Scientist: One phenylalanine on a helix of our target, the RNA polymerase sigma-70 factor from Bacteroidota, touches all three helices of a 63-residue minibinder.

The target sequence is: MEDEDQILLEQLKGGDYTAYELIFKKYYKVLSTKAYFMLEDDMEAEDLVQNLFIAIWQKKLFLSINTSIKAYLLRSVHNRCLTVLRDKKVSERKLNAYTEEQSWQGEEDQDTNQENDYQGKFDLIFEQLPSQRQKAFKLVYLEDKKYKEAAEEMGLSVNSIKTHLKLAVKALQKKLINFK

The starting binder is: MSKEKRYYKRLFKPELSPEQEEKVDRLIDEQVEVALKPELNDDDIDEFIEIAQKIMEIFEAAQ

Modelled complex:
């Protein structure tokens, strides 16, 4: 298993797309489970993992992998989940569970609202989405409505909401990766 | 059923006996605890993967 990963990593560093696909197939479910445990949302978790793999290929991040591929992938998912949780207006319970109650003894260091360049790029790309996709995204991901509630508000079927969300996330992923 | 166990079942779609259900519950609880640590060292990474393998072995045995 470890020897297989090292072979796949070396092939990936050589630009082998088949090695990339094999690594994705090997780790997708485990990484999605990791992300789900932190985010508690199956769509967010699976999209985060897909975004990671897109970035690995598109930005050639695999050239920078100096640890085992499993360690890289799990740490990358962990860190991206932390960013999602930090940026969301998430319930205090999720934040407390993550930090373990006693690990925060001092004042939270709010060196404040450094708007990162990623958030500015997100807004620009989001405004380019079709209006129904923007609305579905806002209702479900920002206003925390259930798919059924969003469907009722928009006059659409639940399957249409799921399709709009899937396509919105894919478009944002594709454009954010290529935005420069 | 916990959200985590429901997610695992959606991905792997196992048919479990009551005894296998209990084993999976305990393994998932342990795995969540590792998953929610603020930082993951190499031992945590190995533990997360080892627990995932144990769960998948139970799922395969149920097939």
């Amino acid at each position: 298993m470890e020897d297989e990963d090292q072979i796949l990593l070396e092939q990936l560093k050589g630009g082998d797309y088949t090695a990339y696909e094999l690594i994705f197939k090997k780790y997708y479910k485990v990484l999605s489970t990791k992300a789900y445990f932190m985010l508690e949302d199956d769509m967010e978790a699976e999209d985060l993992v897909q975004n990671l793999f897109i970035a690995i290929w598109q930005k050639k991040l695999f050239l920078s992998i100096n640890t085992s591929i499993k360690a890289y992938l799990l740490r990358s998912v962990h860190n991206r989940c932390l960013t999602v949780l930090r940026d969301k207006k998430v319930s205090e319970r999720k934040l407390n569970a993550y930090t373990e109650e006693q690990s925060w003894q001092g004042e939270e260091d709010q060196d404040t609202n450094q708007e990162n360049d990623y958030q500015g790029k997100f807004d620009l790309i989001f405004e380019q989405l079709p209006s129904q996709r923007q609305k579905a995204f806002k209702l479900v991901y920002l206003e925390d409505k259930k798919y059924k509630e969003a469907a009722e508000e928009m006059g659409l079927s639940v399957n249409s909401i799921k399709t709009h969300l899937k396509l919105a996330v894919k478009a944002l992923q594709k454009k954010l990766i290529n935005f420069k | 059923m916990s959200k985590e166990k429901r997610y695992y079942k959606r991905l792997f779609k196992p048919e479990l006996s009551p005894e296998q259900e209990e084993k999976v519950d305990r393994l998932i609880d342990e795995q969540v605890e590792v998953a929610l640590k603020p930082e993951l060292n190499d031992d945590d990474i190995d533990e997360f993967i080892e627990i995932a393998q144990k769960i998948m072995e139970i799922f395969e045995a149920a097939q």

What surrounds that ring?

Colleague: That is target F37, enclosed by binder E4, Y8, Q31, V32, A35 and F48. The binder's third helix and the loop before it also reach the target helix bearing K70, L74, R75 and H78. All structures and binding effects here are computed estimates, with no experimental test behind them. Each mutant is compared with the template, the best design so far.

Scientist: What happens with K3->E, E4->N and Y8->F together, in the binder's first helix?

Colleague: That mutant is predicted to bind far worse. In the template, K3 rests on target Y36, E4 on F37, and Y8 on T33 and F37. The mutations reverse one charge, neutralize another and remove a hydroxyl, but the mutant cannot be placed reliably, and no single mutation can be blamed.

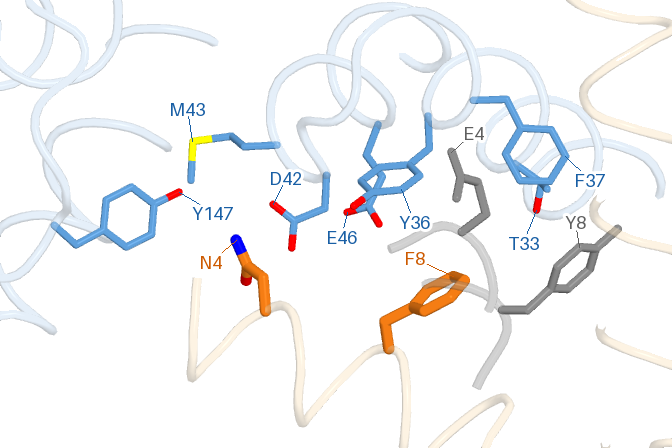
Y8->F and E4->N overlaid on the template pose near target T33, Y36 and F37, with old side chains gray, new ones orange and target residues blue. Only one of the repeated predictions is pictured each time, with dashes for its possible hydrogen bonds; the description keeps to bonds found in a majority of the models.

Scientist: And Y7->F alone, in the same helix?

Colleague: It comes out far behind in the prediction. Binder Y7 lies against target S32, T33, Y36, D42 and E46, and hydrogen-bonds to E46. Phenylalanine lacks the hydroxyl, which may suit these polar surroundings, though without a dependable pose that remains a guess.

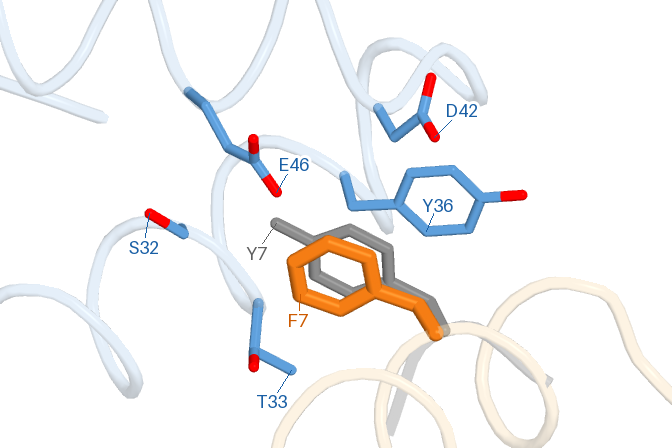
Y7->F overlaid on the template pose beside target Y36, D42 and E46.

Scientist: Suppose Y7->F comes with V32->R in the second helix and I49->T in the third?

Colleague: The combination is predicted to bind worse. Binder F7 keeps the tyrosine's neighbors except target E46, R32 still touches target F37, and T49 meets target K70 where isoleucine met L74. Binder L11 also loses a backbone hydrogen bond to target K29. Any of these differences could contribute.

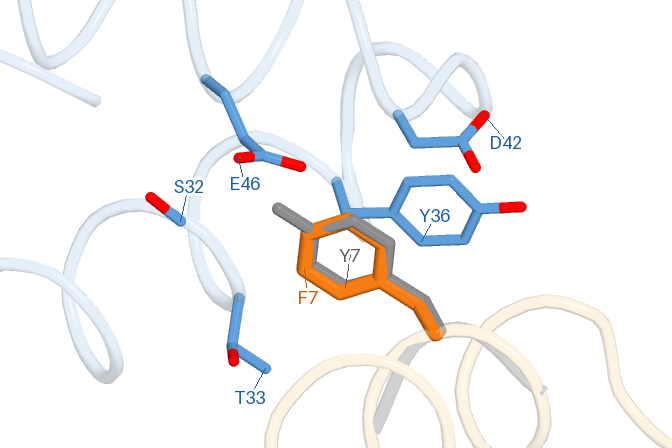
Y7->F near target Y36, D42 and E46, with the template overlaid on the mutant pose.

Scientist: What does V32->R do by itself?

Colleague: It falls behind in the prediction. Valine gives target F37 a compact nonpolar surface, which a long, charged arginine probably supplies less well. The mutant's own contacts are too uncertain to confirm that.

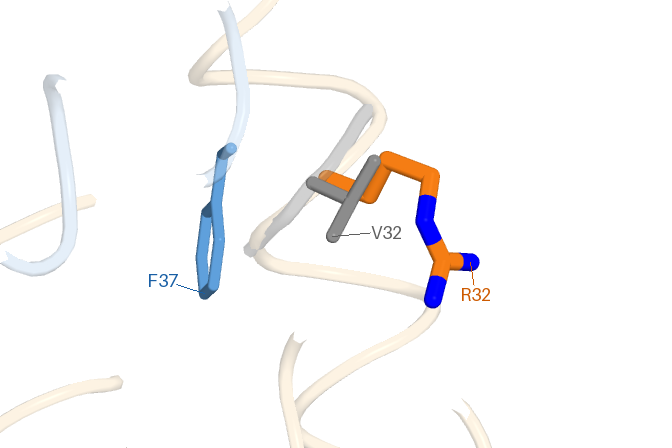
V32->R overlaid on the template pose next to target F37.

Scientist: How about E33->V in the second helix, with M56->E and E60->K in the third?

Colleague: This mutant is predicted to bind better, and all three mutations enter the template. Binder E33 has no consistent partner, whereas V33 nestles against target Y141 and V169. M56 only grazes target V30, and neither E56 nor either residue at 60 holds a lasting contact. Elsewhere, binder P38 picks up target Y118. The new hydrophobic contact at 33 is the likeliest explanation, but the mutations arrive together, so the credit stays shared.

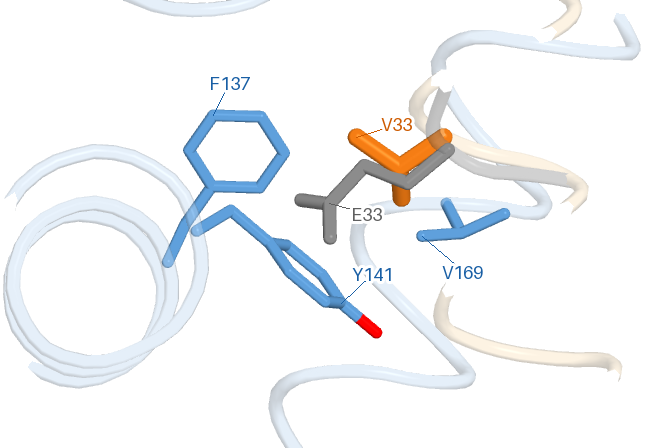
E33->V near target F137, Y141 and V169, with the earlier binder overlaid on the mutant pose.

Scientist: What about A35->M, late in the second helix?

Colleague: Predicted binding is far worse. Alanine touches target F37 and makes a backbone hydrogen bond with K34. Methionine reaches target K34, F37, M38 and I177, but that bond disappears, as does the one between binder P38 and target H78. The extra bulk may push the backbone out of position.

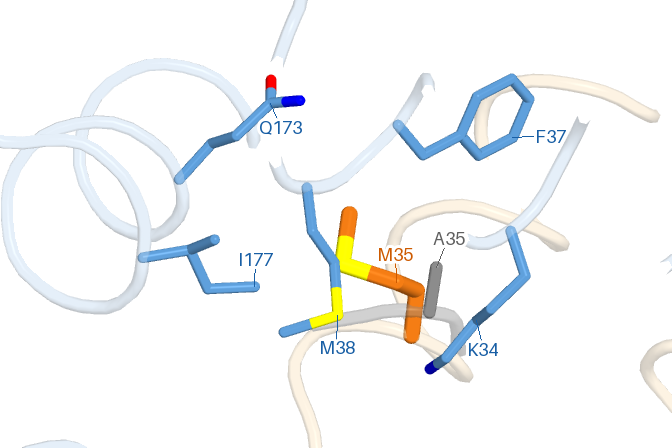
A35->M among target K34, F37, M38 and I177.

Scientist: And I45->Y, in the third helix?

Colleague: The prediction puts it far behind. Isoleucine fits among target K70, A71, L74 and R75, while tyrosine keeps only the last two. Binder P38 also loses its hold on target H78 and Y118, suggesting that the ring is too large and displaces the nearby loop.

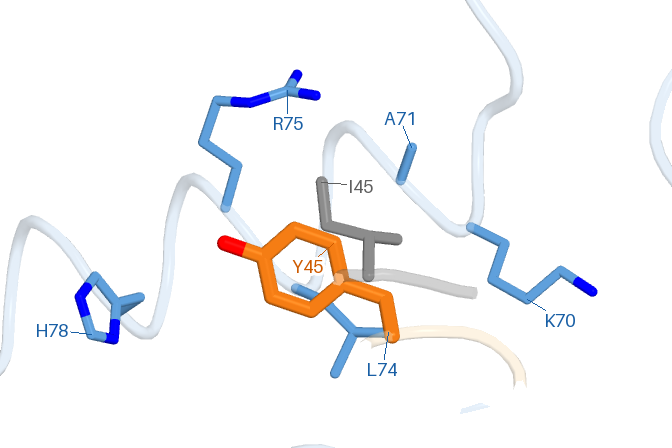
I45->Y beside target K70, A71, L74 and R75.

Scientist: Where does V33->I land?

Colleague: It comes out ahead in the prediction and becomes the template. Isoleucine keeps target Y141 and V169 and adds F137, so its extra carbon plausibly covers this hydrophobic patch more fully. Binder V32 also gains target Q173. Meanwhile, binder Y7 loses its hydrogen bond to target E46, so that bond alone seems insufficient to explain the preference for tyrosine.

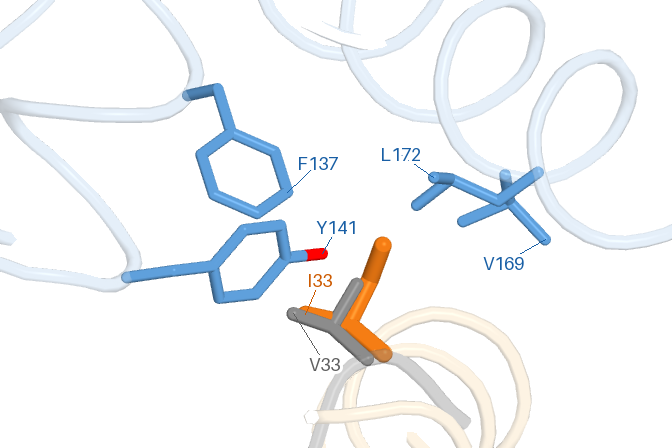
V33->I beside target F137, Y141 and V169.

Scientist: What comes of E30->D, A35->Q and L36->Q, all in the second helix?

Colleague: Together they are predicted to bind far worse. In the template, E30 hydrogen-bonds to target Y147, A35 sits against K34 and F37, and L36 against L172 and Q173. Shortening the acid, enlarging the alanine or making the leucine polar could each hurt, and no trustworthy complex emerges to distinguish them.

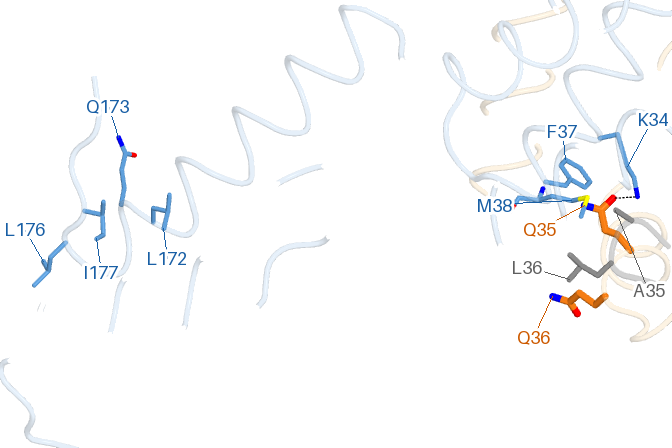
A35->Q and L36->Q near target K34, F37, L172 and Q173.

Scientist: And P38->A, in the loop after that helix?

Colleague: That one comes out far behind in the prediction. Proline lies against target Y118, Q119 and F122, with a backbone hydrogen bond to H78. Alanine maintains none of this, and binder L36 loses its backbone bond to target Y118. Proline's ring probably provides both a packing surface and a stiffer loop.

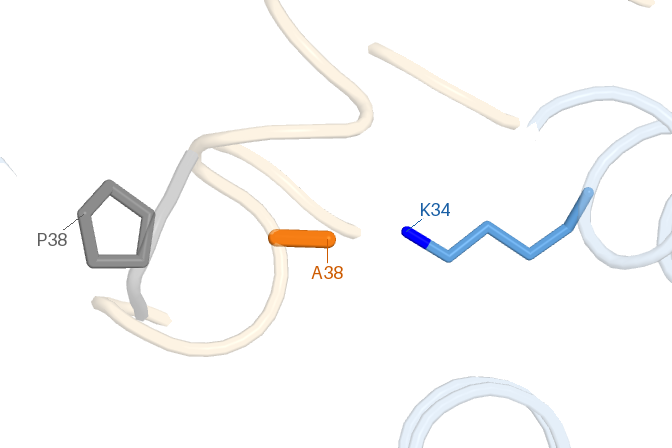
P38->A with target K34, the template overlaid on the mutant pose.

Scientist: How does D42->W fare, early in the binder's third helix?

Colleague: It is predicted to bind much worse. The aspartate forms a salt bridge with target R75, which a bulky, neutral tryptophan cannot reproduce. Losing that pairing is a reasonable explanation, although where the mutant sits is unresolved.

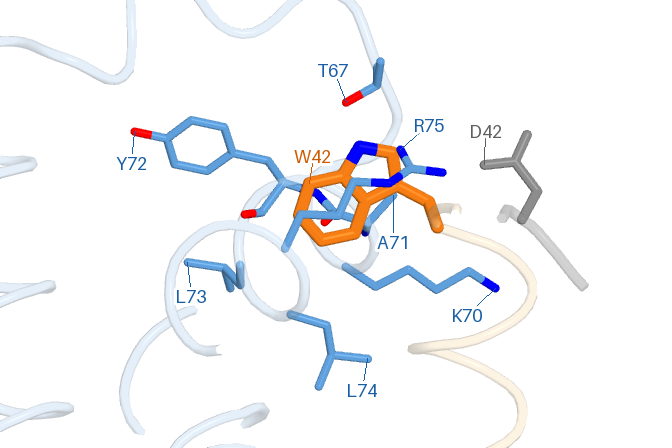
Binder D42->W overlaid on the template pose near target A71, Y72 and R75.

Scientist: Take Q31->N in the second helix, with D46->E and E56->L in the third. What then?

Colleague: The mutant trails far behind in the prediction. Template Q31 touches target F37, D46 pairs with target K70 while lying near the similarly charged E2, and E56 just brushes target K29. Changing side-chain length can spoil a contact even when the chemistry is conserved, but with no convincing pose the cause stays open.

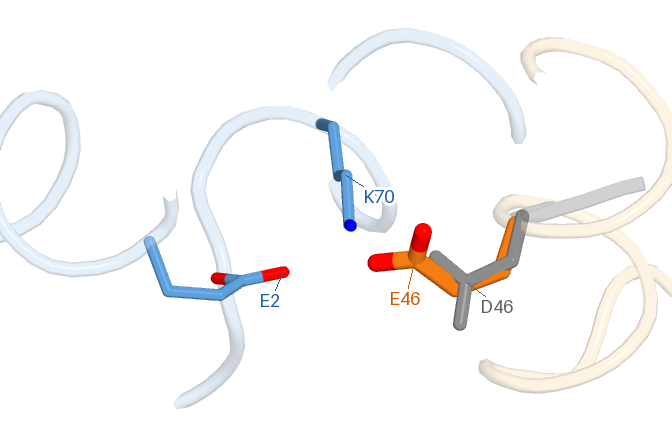
D46->E overlaid on the template pose near target E2 and K70.

Scientist: What about K3->Y, back in the first helix?

Colleague: It is predicted to bind worse. In the current template, K3 makes a salt bridge with target E40. Tyrosine still touches E40 but offers no positive charge, which probably accounts for some of the cost. Binder Y7 also slips away from target D42.

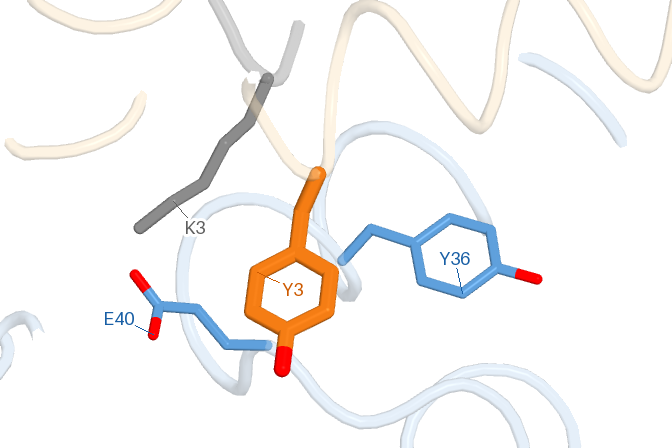
K3->Y beside target Y36 and E40.

Scientist: And A35->Y?

Colleague: In the prediction, it ends up far behind. Tyrosine keeps target K34 and F37, adds M38 and I177, and hydrogen-bonds to Q173. Yet the backbone bond to K34 goes, as it does with methionine, and binder V32 leaves target F37. Added contacts apparently cannot replace the close approach that alanine allows.

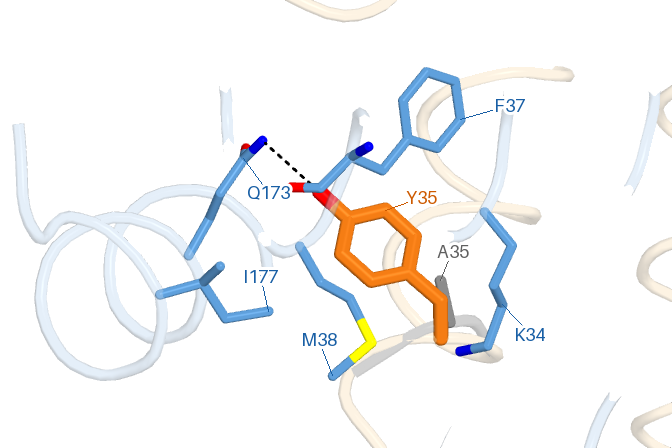
A35->Y among target K34, F37, M38, Q173 and I177.

Scientist: How does Q31->S compare?

Colleague: Its predicted binding is worse. Glutamine lies against target F37, while serine scarcely reaches it. Binder L36 gains target M38, but that seems not to compensate for leaving the ring less covered.

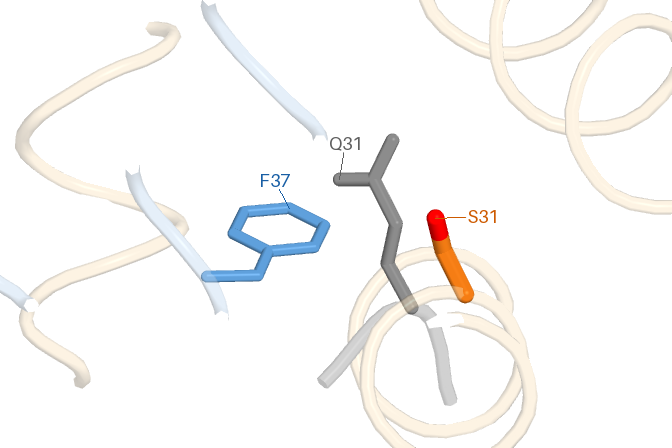
Q31->S next to target F37.

Scientist: And I45->V?

Colleague: This mutant is predicted to bind better and becomes the template. Valine touches target K70, A71 and L74, just as isoleucine does, so the contacts do not explain the gain. A tight space favoring a smaller side chain would fit both this result and the tyrosine's.

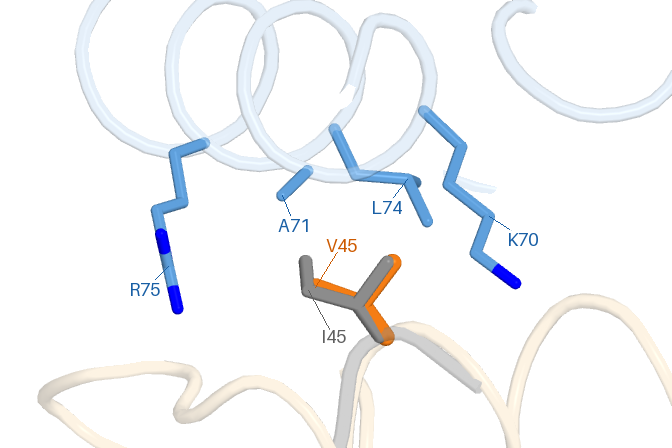
I45->V beside target K70, A71, L74 and R75.

Scientist: Which design is best overall?

Colleague: The one carrying E33->I, I45->V, M56->E and E60->K. It is predicted to bind far better than the starting binder, with a confidently modeled interface.

Its sequence is: MSKEKRYYKRLFKPELSPEQEEKVDRLIDEQVIVALKPELNDDDVDEFIEIAQKIEEIFKAAQ

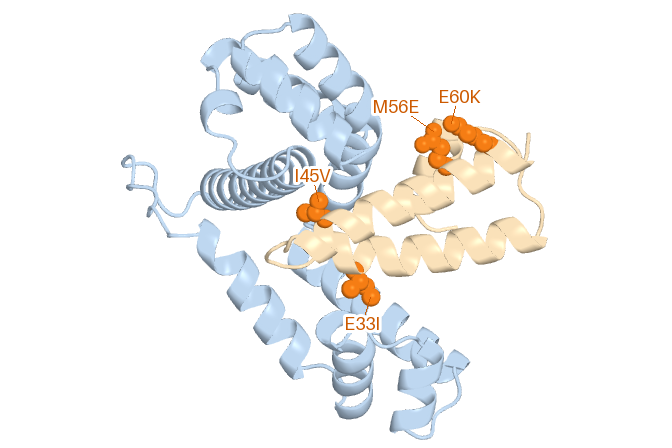
The whole final complex, with the target pale blue, the binder pale orange and side chains that differ from the start as orange spheres.

Scientist: So what does this target want from a binder?

Colleague: The predictions favor a close wrap around target F37, with a long enough side chain at binder 31, such as glutamine, a compact nonpolar valine at 32 and a small alanine at 35. Binder Y8 and F48 add aromatic packing, though neither is tested alone, and tyrosine is preferred at 7. They also favor isoleucine at binder 33 against target F137, Y141 and V169, proline at 38 against Y118 and F122, and valine at 45 against A71 and L74.

Around that packing, the final model pairs binder K3 with target E40, and binder D42 with target R75, and replacing either binder residue lowers predicted binding. Binder R10, D29, D46 and E56 form further salt bridges whose individual worth is unknown. The predictions argue against bulk at binder 35 or 45, arginine at 32, and giving up the loop proline or the charges at 3 and 42.